# An antibody Fv against a DUF2835 domain-containing protein

The starting design is an antibody Fv that sits across two strands, and the turn between them, of a DUF2835 domain-containing protein from Gammaproteobacteria. Every structure and binding effect described here is computed, not measured.

Target sequence: MLNEVRFGLRISAEEYLRYYRGQARDALVTATDGRKVRFPAAALRRHVTREGISGFFVLRYDNRGKFHSLEREA

Starting design: VH: QVQLQQSGPRLVRPSQTLSLTCAISGDSVSDPDAYWSWIRQSPSRGLEWLGRTSYLNQWKNDYAVSVKSRITVNPDTSRNQFTLQLNSVTPEDTALYYCAREILYYVPDRHYFDYWGQGTLVTVSS VL: QSALTQPASVSGSPGQSITISCTGTSSDIGRYNAVSWYQQHPDKAPKVLLYEVSKRPSGVSSRFSGSKSGNTASLTISGLQAEDQADYHCSSFAGNRQVVFGGGTKLTVL

Computed backbone of the complex, before any changes:
Amino acid sequence: MLNEVRFGLRISAEEYLRYYRGQARDALVTATDGRKVRFPAAALRRHVTREGISGFFVLRYDNRGKFHSLEREA
Amino acid sequence: QVQLQQSGPRLVRPSQTLSLTCAISGDSVSDPDAYWSWIRQSPSRGLEWLGRTSYLNQWKNDYAVSVKSRITVNPDTSRNQFTLQLNSVTPEDTALYYCAREILYYVPDRHYFDYWGQGTLVTVSS
Amino acid sequence: QSALTQPASVSGSPGQSITISCTGTSSDIGRYNAVSWYQQHPDKAPKVLLYEVSKRPSGVSSRFSGSKSGNTASLTISGLQAEDQADYHCSSFAGNRQVVFGGGTKLTVL
Repeated sequence: MLNEVRFGLRISAEEYLRYYRGQARDALVTATDGRKVRFPAAALRRHVTREGISGFFVLRYDNRGKFHSLEREA
Repeated sequence: QVQLQQSGPRLVRPSQTLSLTCAISGDSVSDPDAYWSWIRQSPSRGLEWLGRTSYLNQWKNDYAVSVKSRITVNPDTSRNQFTLQLNSVTPEDTALYYCAREILYYVPDRHYFDYWGQGTLVTVSS
Repeated sequence: QSALTQPASVSGSPGQSITISCTGTSSDIGRYNAVSWYQQHPDKAPKVLLYEVSKRPSGVSSRFSGSKSGNTASLTISGLQAEDQADYHCSSFAGNRQVVFGGGTKLTVL
């Protein structure tokens, strides 16, 4: 069974390159509700464009908080 | 160890601005894993979260709905501290004010205040 | 966001177990596993006892335990001791960047 959390991201290309690209560790981002969300930085890579990352996302994780997926919703 | 040391005046007249400072040792006000919050306590309402400042690539402030129009929380990286300003105070703002380090993550869900300042009793009266 | 509801006071005798309730809504306690509990002795700052509903920080006695069902969280203190006499507060993340506290519970050890 997977839990879901939905949030907006707005990460500039500069911010992605500086803080998240090539990281083997967790990314730490701020969701639109103000909470920091921690998940593997690699999950951001498939969502990056020349303008960075912008949109609404669904994070899925298990009951122990282990990351499953990060998918664009819109 | 993280320690929070508060300072500021203890008596404020109505309509003036209440200002308090929280100095941090053992951590940084720009620590991306932390939020820096103000909380007050009164006999009639108990503990009440007022607002926070935090840093992740940029500064972000969040304020309780009840005080949003009157509150500002400001970080100061050069002095490693953060301040509370509450404008246009009334006697109902009389309370014991605390600063605290706040831990808030969504995955895993995690929210608590692990280090607190010593408290500053602020009286608002004529 | 609505405040969390706690009983104003509870009492117990040394050696007994007591439970303090903290009731919120589906927008706070019912939605998040982000309940925390604080012990506050007179003239002292609050000290965290539990976070994430039931987890104890290092140095907190295993006599303190927590649980949650629906919109209600509970703090249980087993083996009640005189030094447990204090105020107890619950807190929860409430979404929309808000945090709510309960009104506090005064525990008297008789």

Numbering runs sequentially along each chain and follows no antibody scheme. VH supplies most of the interface. CDR-H1 hydrogen-bonds to target G34 and K36 and forms a salt bridge with target R38. CDR-H2 lies on target L28 to T30 and reaches the helical residues E15 and Y20, while CDR-H3 runs past target R35 toward L59 and Y61. From VL, CDR-L3 covers the target's turn at T32 to G34.

Each mutant is compared with the parent, meaning the best design so far.

## VH side chains on the target's strands

VH L104G/VL D28N weakens predicted binding. In the parent, VH L104 rests against target R35, whereas VL D28 has no consistent contact with the target. The mutant cannot be placed reliably, so its contacts are unknown. Glycine removes a packing surface and may loosen CDR-H3, but the two replacements are not tested separately. Neither is kept.

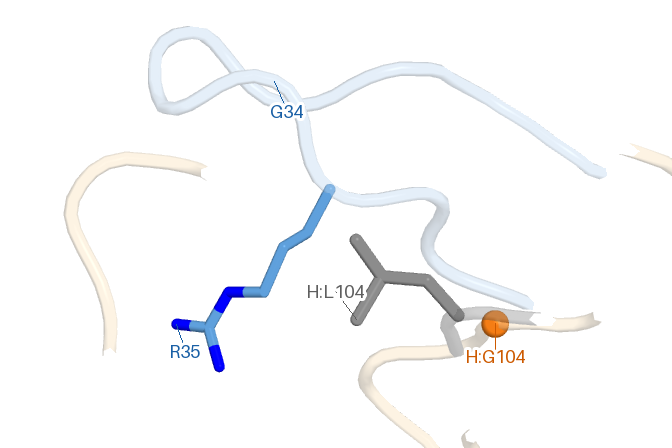
VH L104G is shown beside target G34 and R35, with the old side chain in gray, the new residue in orange and target residues in blue. The close-ups each come from a single predicted structure, whose polar contacts are dashed; the discussion ignores those that don't recur across predictions.

With VH Y35A, predicted affinity decreases. The tyrosine hydrogen-bonds to the backbone of target G34 and K36 and also lies against K36. Alanine has neither the ring nor the hydroxyl, which probably explains the loss, although the mutant's position on the target is uncertain. Tyrosine stays.

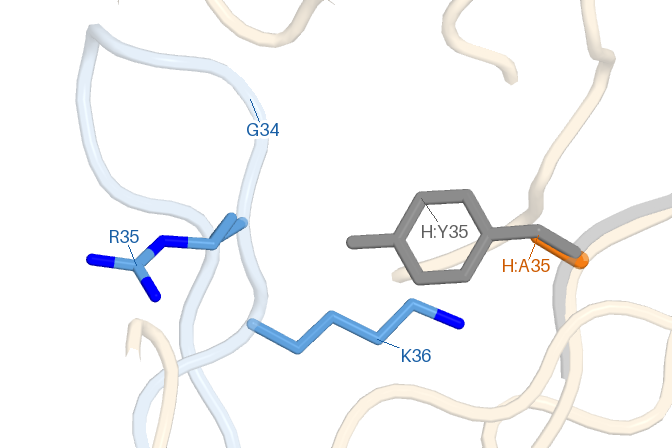
VH Y35A is overlaid on the parent's pose near target G34, R35 and K36.

Predicted binding is weaker for VH L56M. The leucine nestles among target L28, V29, T30 and K36. Methionine is also hydrophobic, but its longer, unbranched chain may fit this patch less well. No dependable model of the mutant complex is available to check that idea, and the starting design remains the parent.

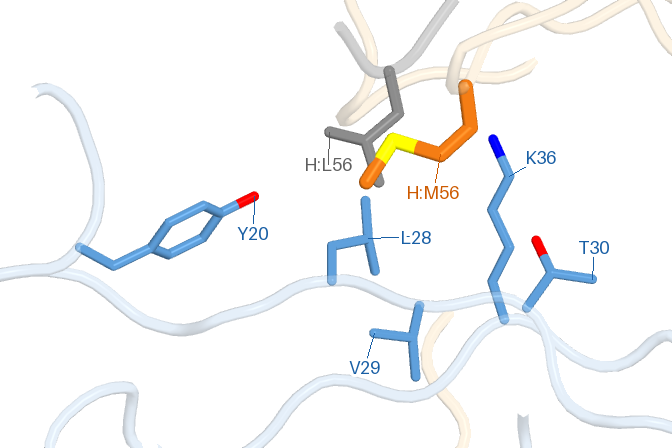
VH L56M appears with target Y20, L28, V29, T30 and K36.

## The VH loops from the target's helix to its R38

VH N57R increases predicted affinity. Asparagine hydrogen-bonds to target E15 and Y20 and touches Y19. Arginine keeps the bond to Y20, forms a salt bridge with E15 and reaches the backbone of target L28, so its length and positive charge plausibly suit this site.

The surrounding contacts shift too. VH L104 gains a main-chain hydrogen bond with target K36, and VL F93 meets target D33. Meanwhile, VH K60 eases off target T30, VH Y105 loses its bond to target R38, and VH V107 leaves target L59. This mutant becomes the parent.

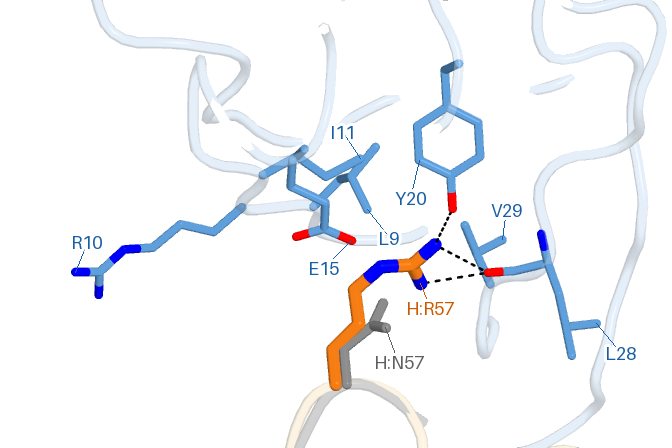
VH N57R is shown with the earlier binder overlaid on the new pose, near target L9, E15, Y20 and L28.

VH P32E makes predicted binding stronger and is carried forward. Both residues hydrogen-bond to target K36 through their own backbone, and the glutamate side chain finds no new partner. The contacts therefore do not explain the gain.

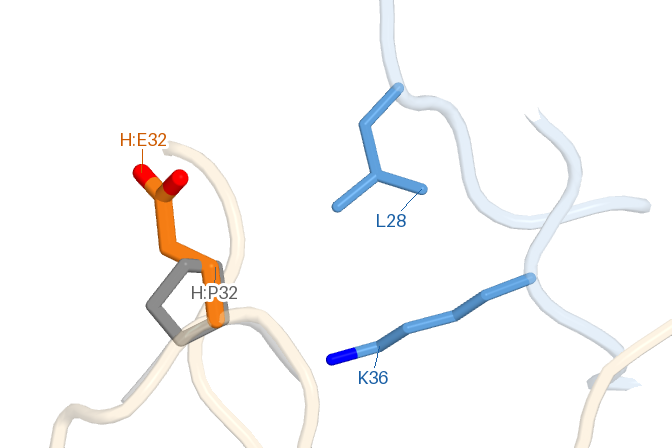
VH P32E is drawn beside target L28 and K36.

For VH D33W/V107T, predicted affinity decreases sharply. In the parent, VH D33 pairs with target R38, and VH V107 sits against target Y61 and G65. Tryptophan trades a negative charge for bulk, while threonine puts a hydroxyl into a largely nonpolar contact. Either could be costly, and without a trustworthy pose the cause stays open. Both are dropped.

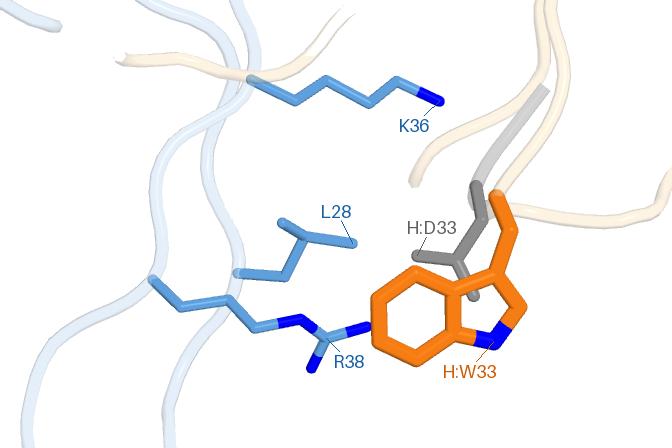
VH D33W is overlaid on the parent's pose with target L28, K36 and R38.

VH E32Q/R57L gives much weaker predicted binding. In this parent's model, VH R57 touches target L9 and hydrogen-bonds to the backbone of target L28, while VH E32 bonds to target K36 through its main chain. Glutamine could keep that main-chain bond, but leucine cannot reproduce arginine's polar interactions. That makes R57L the likelier cause, though it is not isolated and the mutant has no well-defined placement. The parent is retained.

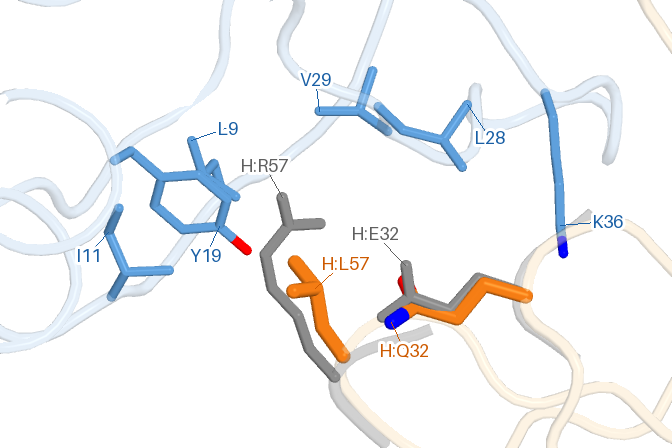
VH E32Q/R57L is overlaid on the parent's pose near target L9, Y19, L28 and K36.

## CDR-H3 and the neighbouring VH loops

With VH K60R/Y106G, predicted affinity increases. Lysine at VH 60 only grazes target T30, whereas arginine settles against it. Glycine at VH 106 gives up the tyrosine's packing with target V5, R35, V37 and Y61, yet preserves the main-chain bond with K36. Elsewhere, VH A34 and Y35 gain hydrogen bonds to target K36, and VH R57 loses touch with target L9.

Removing the ring may let the loops seat better along the strand, or the new arginine may supply the benefit. The two replacements enter the parent together.

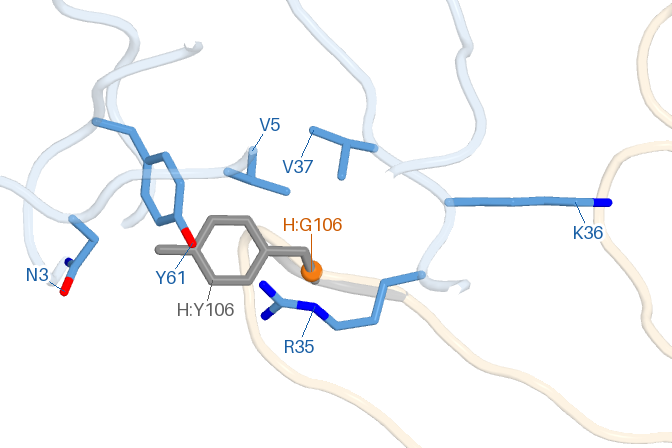
VH Y106G is shown among target V5, R35, K36, V37 and Y61.

Predicted binding is stronger for VH D33E/V107I. Each replacement adds one carbon while preserving the chemistry. Glutamate still forms the salt bridge with target R38, and isoleucine still lies against target V37, Y61 and G65. VH R57 also regains target L9, and VH R60 adds a hydrogen bond to target T30. Better reach or fuller packing could account for the gain, but neither replacement can be credited alone. Both are carried forward.

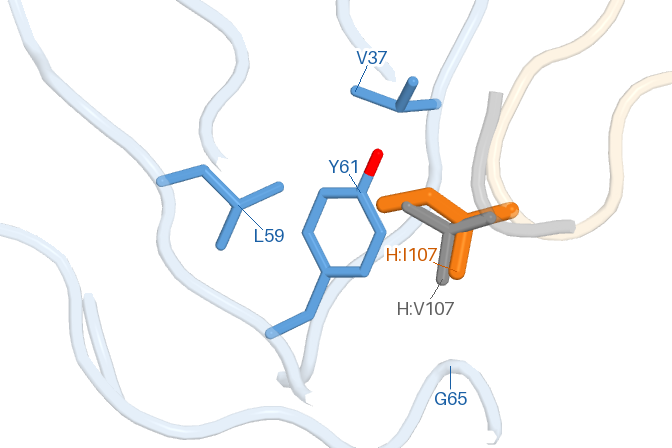
VH V107I appears beside target V37, L59, Y61 and G65.

VH D109S leaves predicted affinity about the same. Aspartate forms a salt bridge with target R35, which serine scarcely reaches. A charge pair can contribute little overall when its attraction is offset by the cost of shedding water, and that may apply here. The parent keeps aspartate.

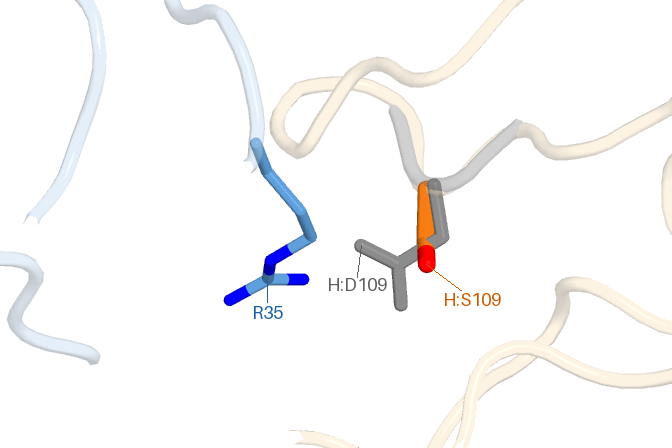
VH D109S is drawn with target R35.

## CDR-L3 at the target's turn

Predicted binding is essentially unchanged by VL F93Y. Phenylalanine contacts target D33 and R35; tyrosine stays against R35 and hydrogen-bonds to the backbone of D33. Nearby, VL R97 gains contact with target G34 but loses its main-chain bond with target D33. One bond seems to be traded for another, and the replacement is not adopted.

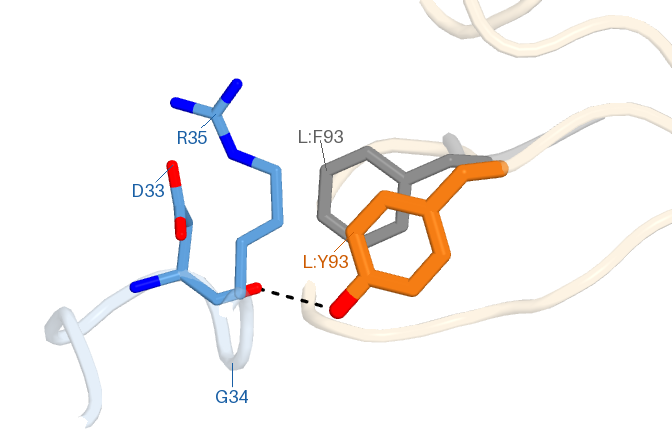
VL F93Y is shown next to target D33, G34 and R35.

VL R97N causes a large decrease in predicted affinity. Arginine lies along target D33, shares a main-chain bond with it and hydrogen-bonds to the backbone of target T32. Asparagine retains the main-chain bond and finds the backbone of target G34, but loses the packing and the bond to T32. VH R57 also loses target L9, and VH R60 its bond to target T30. The long side chain may help hold the whole Fv in position, and it stays in the parent.

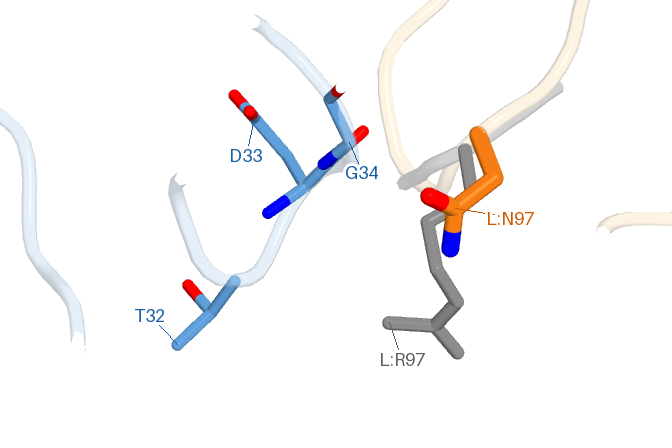
VL R97N appears with target T32, D33 and G34.

## The VH loops around target K36

VH E32I has little effect on predicted binding. Isoleucine preserves the backbone bond to target K36 and adds contact with target L28, while VH R60 loses its hydrogen bond to target T30. The extra hydrophobic contact brings no net benefit, so glutamate remains.

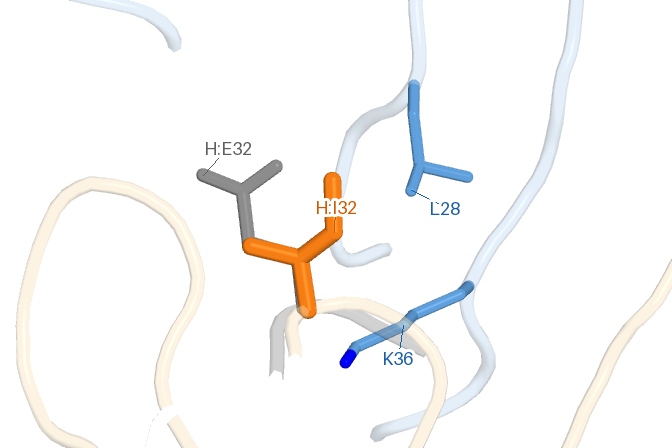
VH E32I is drawn near target L28 and K36.

Predicted binding is far weaker with VH R57D/L104F. Phenylalanine at VH 104 reproduces leucine's packing against target G34 and R35 and its main-chain bond with K36, although VL Y32 loses contact with R35. Aspartate at VH 57 keeps none of arginine's interactions with target L9, E15, Y20 and L28. A short, negative side chain facing target E15 is the more probable culprit, but a cost from phenylalanine cannot be excluded. Neither replacement is kept.

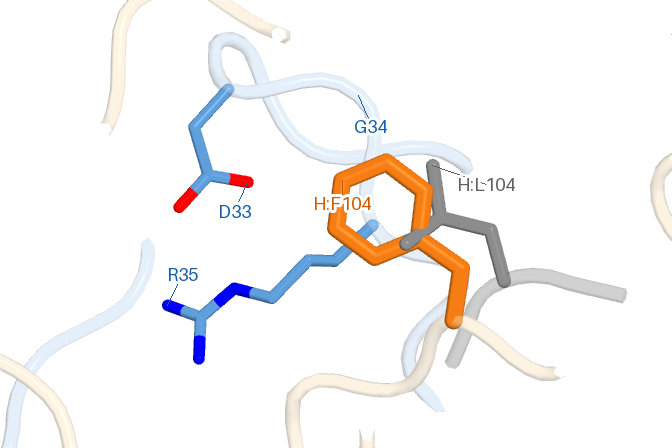
VH L104F is shown beside target D33, G34 and R35.

VH E32P, which restores the starting residue, leaves predicted affinity roughly level. The backbone bond to target K36 persists, while VH L56 loses its contact with that lysine. Glutamate's earlier advantage over proline thus appears to depend on the rest of the design, which has since changed. The parent stays as it is.

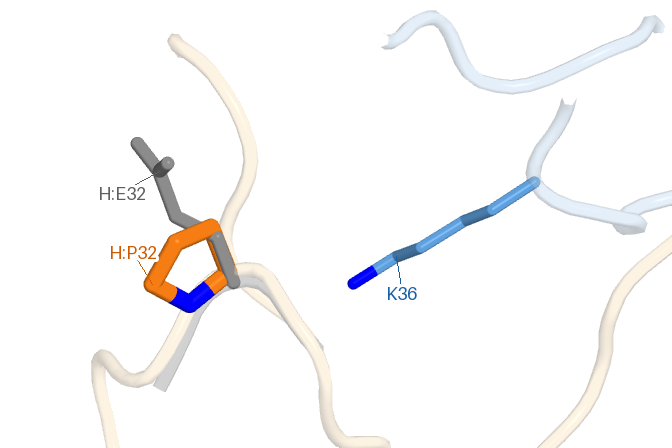
VH E32P appears next to target K36.

With VH E32Y/A34Q, predicted affinity decreases greatly. Both parent residues hydrogen-bond to target K36 through their backbones, and the mutant yields no reliable arrangement for comparison. Since VH 32 accepts glutamate, isoleucine and proline, crowding by glutamine at VH 34 is a reasonable suspicion, though tyrosine could also be too large. The pair is discarded.

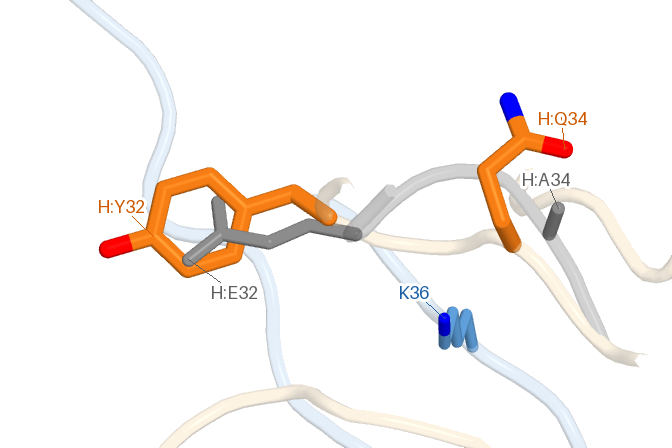
VH E32Y/A34Q is overlaid on the parent's pose beside target K36.

## The whole interface

The best design overall carries VH P32E/D33E/N57R/K60R/Y106G/V107I with VL unchanged. Its predicted binding is far stronger than that of the starting design, and its interface is modelled with confidence.

Final design: VH: QVQLQQSGPRLVRPSQTLSLTCAISGDSVSDEEAYWSWIRQSPSRGLEWLGRTSYLRQWRNDYAVSVKSRITVNPDTSRNQFTLQLNSVTPEDTALYYCAREILYGIPDRHYFDYWGQGTLVTVSS VL: QSALTQPASVSGSPGQSITISCTGTSSDIGRYNAVSWYQQHPDKAPKVLLYEVSKRPSGVSSRFSGSKSGNTASLTISGLQAEDQADYHCSSFAGNRQVVFGGGTKLTVL

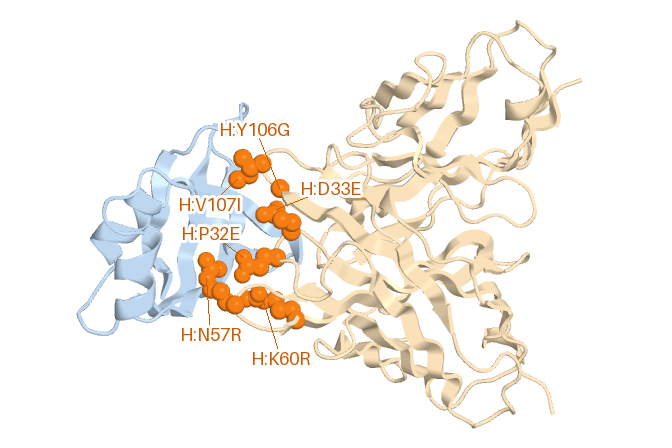
The final complex is shown with the target in pale blue, the binder in pale orange and side chains that differ from the start as orange spheres.

The predictions favor a binder that grips the target strand around K36 through the backbones of VH 32, 34, 104 and 106, supported by tyrosine at VH 35 and leucine at VH 56. They also favor long, positive side chains at two sites: arginine at VH 57, reaching target E15, Y20 and L28, and arginine at VL 97, covering the target's turn. These four side-chain preferences each rest on a single replacement.

Evidence from paired replacements is less specific. It favors an acidic residue at VH 33 facing target R38, a branched hydrophobic residue at VH 107 against target V37 and Y61, and arginine at VH 60 together with glycine at VH 106. There is some latitude at VH 32, VH 109 and VL 93.

The models argue against shortening VH Y35 or VL R97 and against methionine at VH 56. With less certainty about the individual cause, they also disfavor leucine or aspartate at VH 57, bulky residues at VH 33 or 34, glycine at VH 104 and a polar side chain at VH 107.